# Reading side-chain changes in a minibinder for an antibiotic biosynthesis monooxygenase

The target is an antibiotic biosynthesis monooxygenase from an Anaerolineales bacterium.

Target sequence: MKNKHGGNVSATTIKRIGTMTAQPDKGDELAAFAREIIMPALQMAEGCLSCELLRSQSDPNTIMIIEHWTSEAHHQASVKHIRPEDIQRVMGLLAGAPAGDYYHSLTLFQADHAE

Starting binder sequence: SEELFRELVAEFLLIFARQAAQAMKAAPGWSPEARRRMWQQMVEQFNRRVEYLRRQLEEDGGDEEEEEEEEQ

The predicted pose of the binder on its target:
């Protein structure tokens, strides 16, 4: 990407932030499922640029996945990398529907001299 | 067809997830028990649809071979 101001698609990627909340006492199982099944599926999916699995401090039954994708369509297509049986299994762990949204990055700051 | 089955389930999952999230937002005063029960009912509907899709694809792919058992 050598022109810095064209209407460039390569500078306009998208973030997906999703959350899942487990039934009482199933938070460890949900976290393990996300780490062992969901994260590898996202890693092999076309267009996945990065992915981070988080666990809420205030509610350990809640996890969050922050994903960076080439496009919204790539994220939506990624679900085919999770077996239907595994989809059914995770739904059985949840206390309610997963939530999520797409975000465009407006700015990013990284500390440059922190040690 | 295993790949087709995965694609159909993935497409349905995207629709289901949107509908489920909307339904949960529409029930702000529900008890935790009521919300879990509604979610469980929705999951049961999802599972039934997945099973229907699986049978439909097996029927299409296996009908020409499977059904001789009746003739015996």
């Amino acid at each position: 990407m050598k022109n810095k101001h064209g209407g460039n698609v390569s500078a306009t990627t998208i973030k997906r932030i999703g959350t899942m909340t487990a039934q009482p006492d199933k938070g460890d199982e949900l976290a393990a499922f996300a780490r062992e099944i969901i994260m590898p599926a996202l890693q092999m999916a076309e267009g996945c640029l990065s992915c981070e699995l988080l666990r809420s401090q205030s509610d350990p039954n809640t996890i969050m996945i922050i994903e960076h994708w080439t496009s919204e369509a790539h994220h939506q297509a990624s679900v085919k990398h999770i077996r239907p049986e595994d989809i059914q299994r995770v739904m059985g762990l949840l206390a309610g529907a997963p939530a999520g949204d797409y975000y465009h990055s407006l700015t990013l700051f990284q500390a440059d001299h922190a040690e | 067809s295993e790949e087709l089955f995965r694609e159909l389930v993935a497409e349905f999952l995207l629709i289901f997830a949107r509908q489920a999230a909307q339904a949960m937002k529409a029930a702000p005063g529900w008890s935790p028990e009521a919300r879990r029960r509604m979610w469980q009912q929705m999951v049961e509907q999802f599972n039934r649809r997945v099973e229907y899709l699986r049978r439909q694809l097996e029927e299409d792919g296996g009908d020409e071979e499977e059904e001789e058992e009746e003739e015996q």

All structures and binding effects here are computed estimates, untested by experiment.

## 1. F16Y+A21L+W39K

In the starting binder, our first reference, F16 rests on the target's M91, A21 grazes A97, and W39 lies across M91 and L94 through P98, hydrogen-bonding to L94's backbone. Does F16Y+A21L+W39K give the target a stronger partner?

Prediction: No, a far weaker one.

No reliable bound arrangement emerges. Lysine is a plausible culprit, since it cannot cover a nonpolar patch as tryptophan's rings do, but the other changes may contribute.

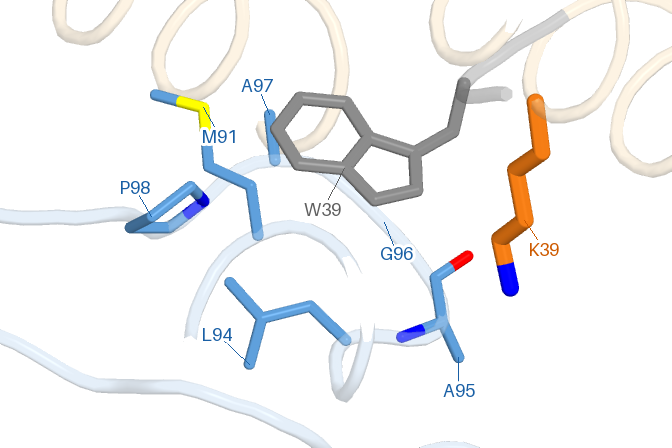
W39K laid onto the starting pose near target M91 and L94 through P98, with the old side chain gray, the new one orange and target residues blue. Each close-up shows one of several predicted models, with close polar atoms joined by dashes; the text follows the consensus of the predictions, so the two can differ.

## 2. R6E+N47T

The binder's R6 leans on target R83 and P84, and its N47 hydrogen-bonds to Q88. Is R6E+N47T tolerated without loss of affinity?

Prediction: No, affinity is lost.

E6 keeps only P84, T47 scarcely reaches Q88, and binder R54 loses its salt bridge to E85. Both new side chains may simply be too short.

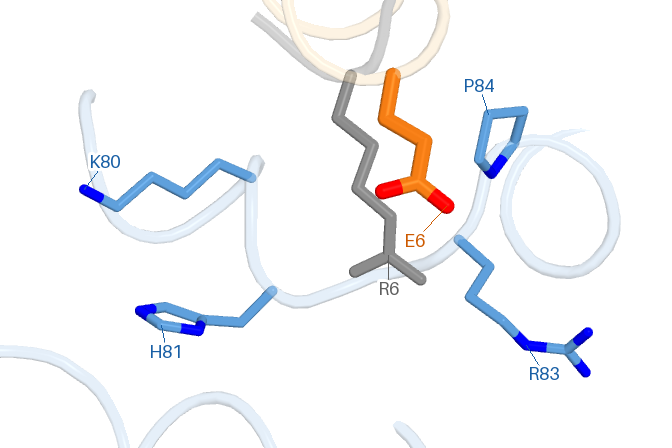
R6E beside target K80, H81, R83 and P84.

## 3. E2Y+A21E

Binder E2 has no lasting target contact, and A21 only brushes the target's A97. Would one expect E2Y+A21E to bind less well than the reference?

Prediction: No, better binding is expected.

Y2 hydrogen-bonds to target E85, while E21 meets A99 and hydrogen-bonds to G100's backbone. Both ends of the interface gain a polar link, and either could account for the improvement. This candidate becomes the reference.

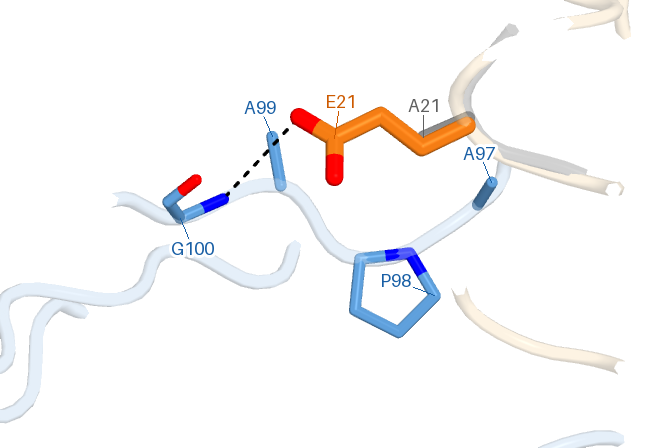
A21E beside target A97 through G100.

## 4. F16E+V43L

The binder's F16 and V43 both press against target M91. Is F16E+V43L likely to harm binding?

Prediction: Yes, it is likely very harmful.

L43 still touches M91, but E16 makes no stable contact, and binder L13 slips off V79. A carboxylate is probably poor company for methionine, although the larger leucine could also disturb the fit.

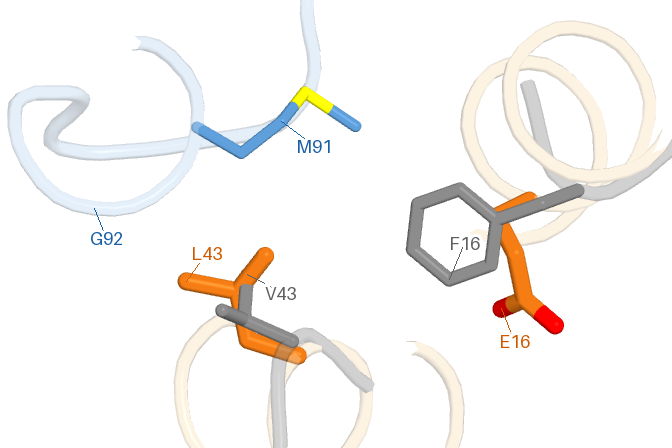
V43L and F16E near target M91 and G92.

## 5. L13F+E21A+R36Q

Binder L13 sits on target V79 and I87, E21 engages A99 and G100, and R36 skims A95. Does L13F+E21A+R36Q favour or disfavour binding?

Prediction: It does neither.

F13 trades V79 for M91 while keeping I87, Q36 settles on A95, and binder M24 gains G96 and A97. A21 gives up the G100 hydrogen bond, so gains and losses may cancel. The reference stays.

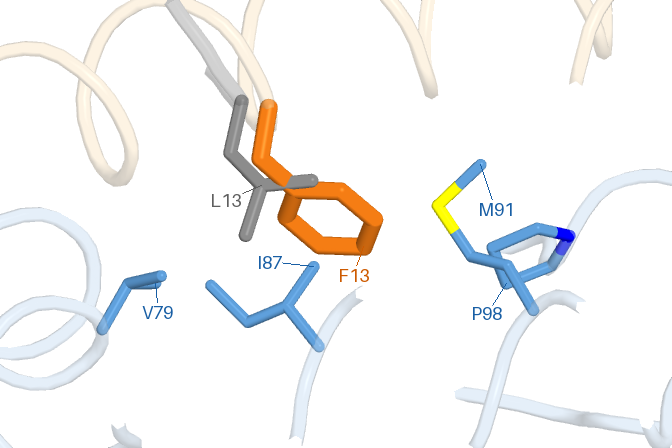
L13F among target V79, I87, M91 and P98.

## 6. A10S+L13E

The binder's A10 tucks against target V79 and K80, and L13 against V79 and I87. Does A10S+L13E make a stronger partner than the reference?

Prediction: No, a much weaker one.

S10 hardly touches its neighbours. E13 still reaches V79 and I87, but burying a charge against hydrocarbon probably costs more than the contact returns.

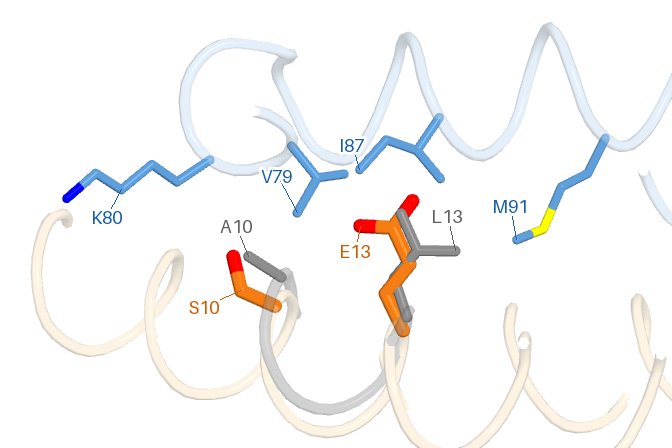
L13E and A10S near target V79, K80, I87 and M91.

## 7. L13F+E21A

Again binder L13 starts on target V79 and I87, and E21 on A99 and G100. Is L13F+E21A tolerated with R36 left in place?

Prediction: Yes, with affinity about unchanged.

F13 again covers I87 and M91, A21 makes only glancing contact, and binder R54 loses its bridge to E85. Comparison with candidate 5 suggests that R36Q matters little. The reference is retained.

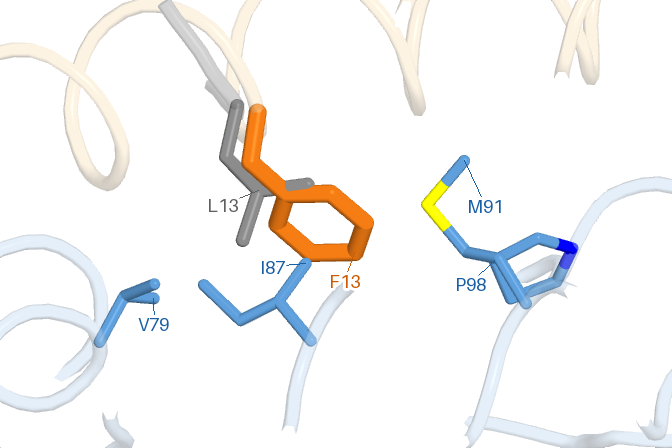
L13F with target V79, I87, M91 and P98.

## 8. Y2Q+A20L+F46Y

Binder Y2 hydrogen-bonds to target E85, A20 grazes A97, and F46 lies on I87 and M91. Would one anticipate weaker binding from Y2Q+A20L+F46Y?

Prediction: Yes, much weaker binding is anticipated.

Q2 loses E85 and L20 adds little. Y46 hydrogen-bonds to P84's backbone, yet binder R6 lets go of K80 and P84, and A10 of V79. The new bond may come at the expense of the first helix's seating.

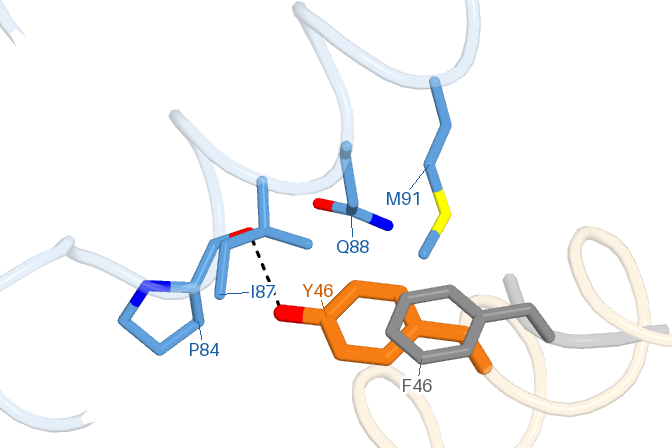
F46Y near target P84, I87, Q88 and M91.

## 9. F5L+A10Y+E21L

The binder's F5 touches target P84, A10 touches V79 and K80, and E21 reaches A99 and G100. Is F5L+A10Y+E21L likely to be harmful?

Prediction: Yes, binding likely suffers.

L5 and L21 both fall out of contact. Y10 keeps V79 and K80, but binder L13 and L14 lose V79, and L14 also loses Q76. The bulky ring may prop the helix away.

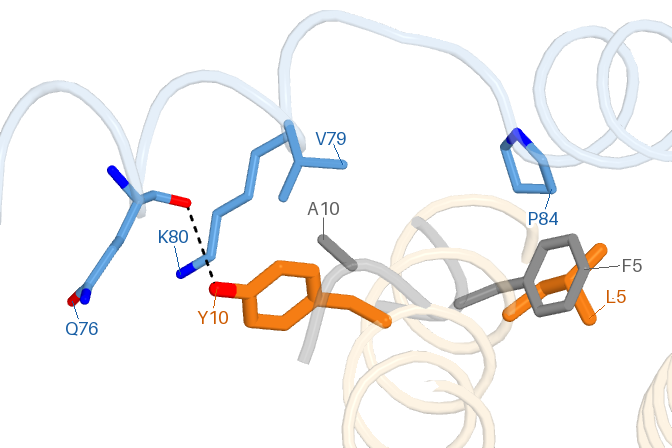
A10Y and F5L near target Q76, V79, K80 and P84.

## 10. A20M+N47E

Binder A20 lies just within reach of target A97, and N47 hydrogen-bonds to Q88. Which way does A20M+N47E push binding?

Prediction: It strongly disfavours binding.

M20 gains A97 and P98, but neighbouring E21 loses A99 and G100, perhaps through crowding. E47 no longer hydrogen-bonds to Q88, so asparagine's particular geometry may matter, as candidate 2 also suggests.

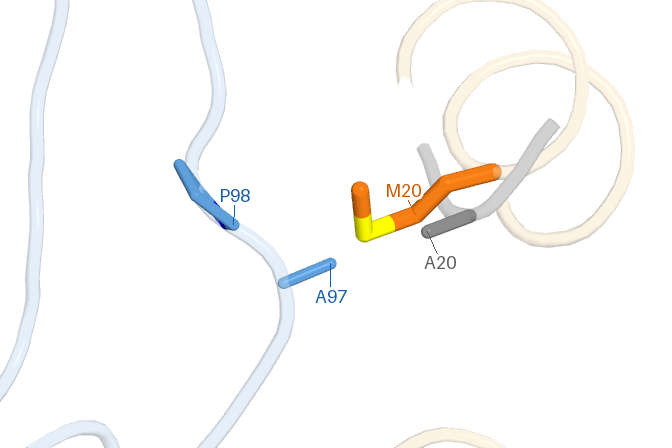
A20M beside target A97 and P98.

## 11. A20V+E21F

The binder's A20 brushes target A97, while E21 holds A99 and G100. Does A20V+E21F offer the target a stronger partner?

Prediction: No, a far weaker one.

V20 rests on A97, but F21 finds no steady partner, and binder W39 loses A95 and its hydrogen bond to L94. Extra nonpolar bulk here apparently unsettles the binder's hold on this target loop.

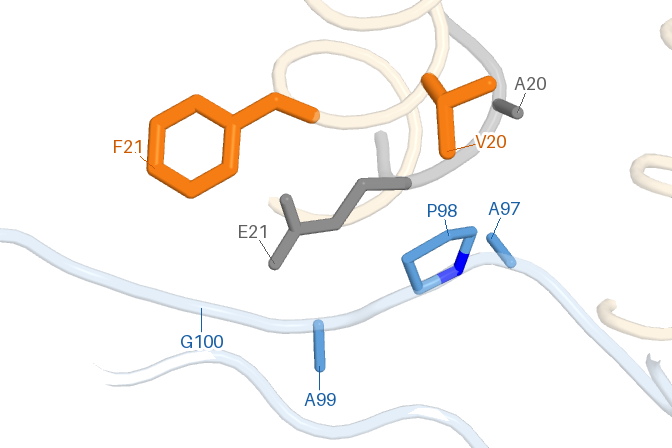
E21F and A20V near target A97 through G100.

## 12. L14Q+A20L+R36G

Binder L14 contacts target Q76 and V79, while A20 and R36 lightly touch A97 and A95, respectively. Is affinity preserved with L14Q+A20L+R36G?

Prediction: No, affinity drops.

Q14 only skims Q76, A77 and V79, and G36 remains marginal. L20 gains A97, but binder E21 loses A99 and G100, and W39 its L94 hydrogen bond. Crowding at position 20 is again plausible, and glycine may also loosen the second helix.

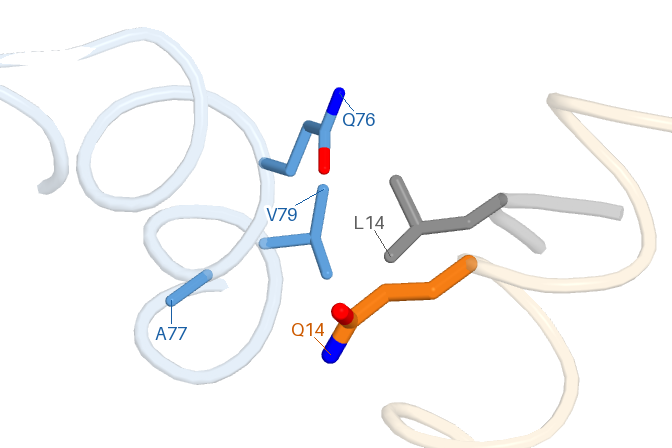
L14Q near target Q76, A77 and V79.

## 13. L13F+A17T+P32A

Binder L13 lies on target V79 and I87, whereas A17 and P32 have no consistent target contact. Would one expect L13F+A17T+P32A to bind less well?

Prediction: No, one would expect better binding.

F13 now spans V79, I87 and M91, T17 meets P98, and A32 stays clear of the target. Binder W39 adds a hydrogen bond to M91's backbone, though E21 loses its bond to G100. Fuller nonpolar coverage may explain the gain, but L13F also appears in neutral candidates and cannot be credited alone. All three changes enter the reference.

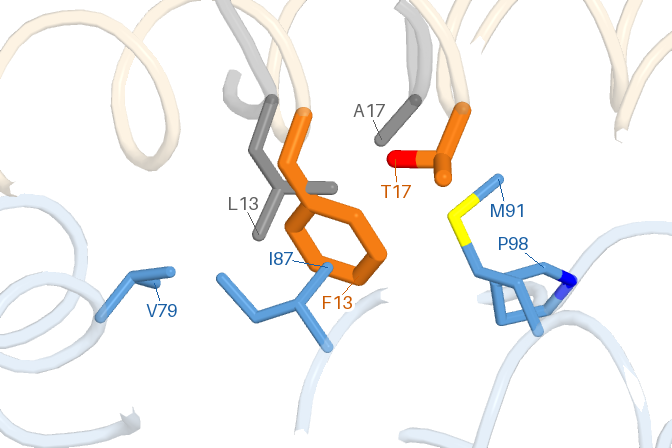
L13F and A17T near target V79, I87, M91 and P98.

## 14. E21Q+F46L

Binder E21 now rests on target A99, and F46 on I87 and M91. Is E21Q+F46L likely to hurt binding?

Prediction: Yes, it is likely harmful.

Q21 shifts to P98 and hydrogen-bonds to its backbone, while L46 keeps only M91. The binder's F13, F16 and T17 lose V79, M91 and P98, respectively. The smaller leucine may leave this nonpolar cluster underfilled.

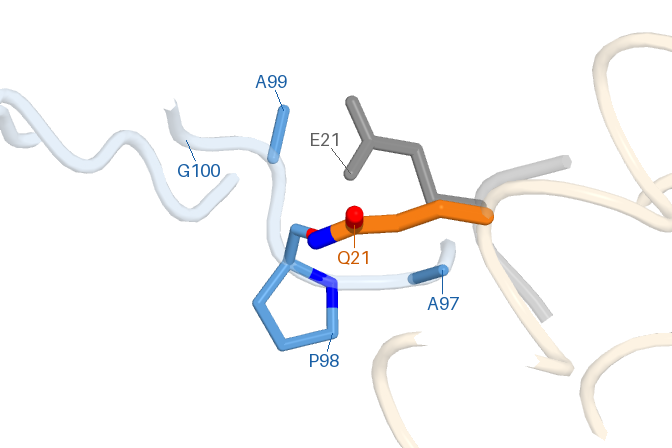
E21Q beside target A97 through G100.

## 15. V9L+E21R

The binder's V9 sits against target P84, and E21 against A99. Does V9L+E21R favour or disfavour binding?

Prediction: It disfavours binding by a wide margin.

L9 adds I87, R21 keeps A99 and hydrogen-bonds to P98's backbone, and binder Y2 loses its bond to E85. These contacts do not explain so large a decline.

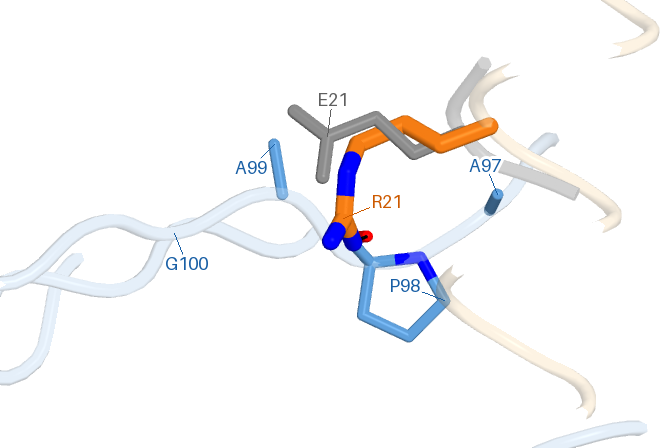
E21R beside target A97 through G100.

## 16. R18K+Q22A

Neither binder R18 nor Q22 touches the target consistently. Does R18K+Q22A yield a stronger partner than the reference?

Prediction: No, an equivalent one.

K18 and A22 also stay out of contact, which probably explains the indifference. The reference stands.

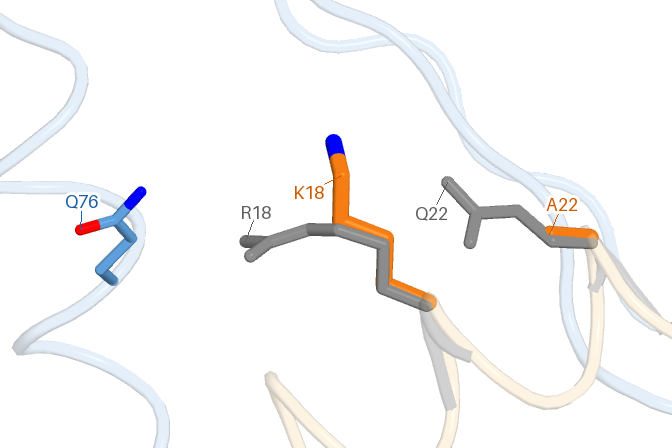
R18K and Q22A, shown with target Q76.

## What this target wants from a binder

The best predicted design is candidate 13, which carries E2Y+L13F+A17T+A21E+P32A relative to the start.

Final binder sequence: SYELFRELVAEFFLIFTRQAEQAMKAAPGWSAEARRRMWQQMVEQFNRRVEYLRRQLEEDGGDEEEEEEEEQ

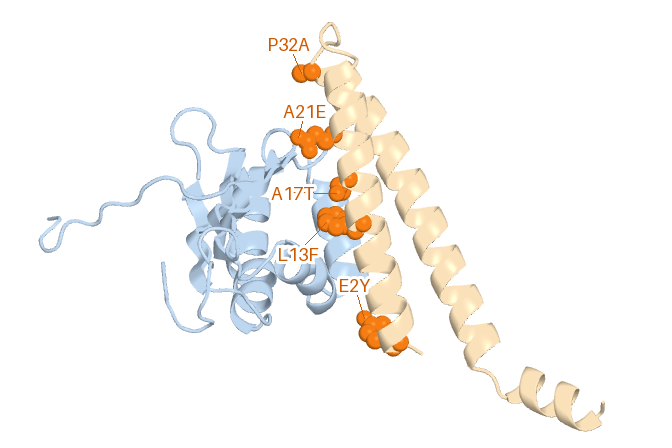
The final complex, with the target pale blue, the binder pale orange and side chains that differ from the start as orange spheres.

The predictions favour a nonpolar centre. Binder F13, F16, V43 and F46 together cover target V79, I87 and M91, while W39 spreads over the L94 to P98 loop and hydrogen-bonds to the backbone of M91 and L94. Alongside them, binder F5, R6 and V9 surround target P84, a small A10 fits against V79 and K80, and L14 covers Q76 and V79.

Toward the edges, the modelled interface uses polar side chains of suitable reach: binder Y2 to target E85, R6 to K80's backbone, N47 to Q88, T17 against P98 and E21 against A99.

The predictions argue against charges at binder positions 13, 16 and 39, extra bulk at 10 and 20, and replacing F46 or N47, while positions 18 and 22 appear tolerant. Because the changes come in groups, these preferences are inferences. A new contact is no guarantee of better predicted binding, particularly when established contacts are lost nearby.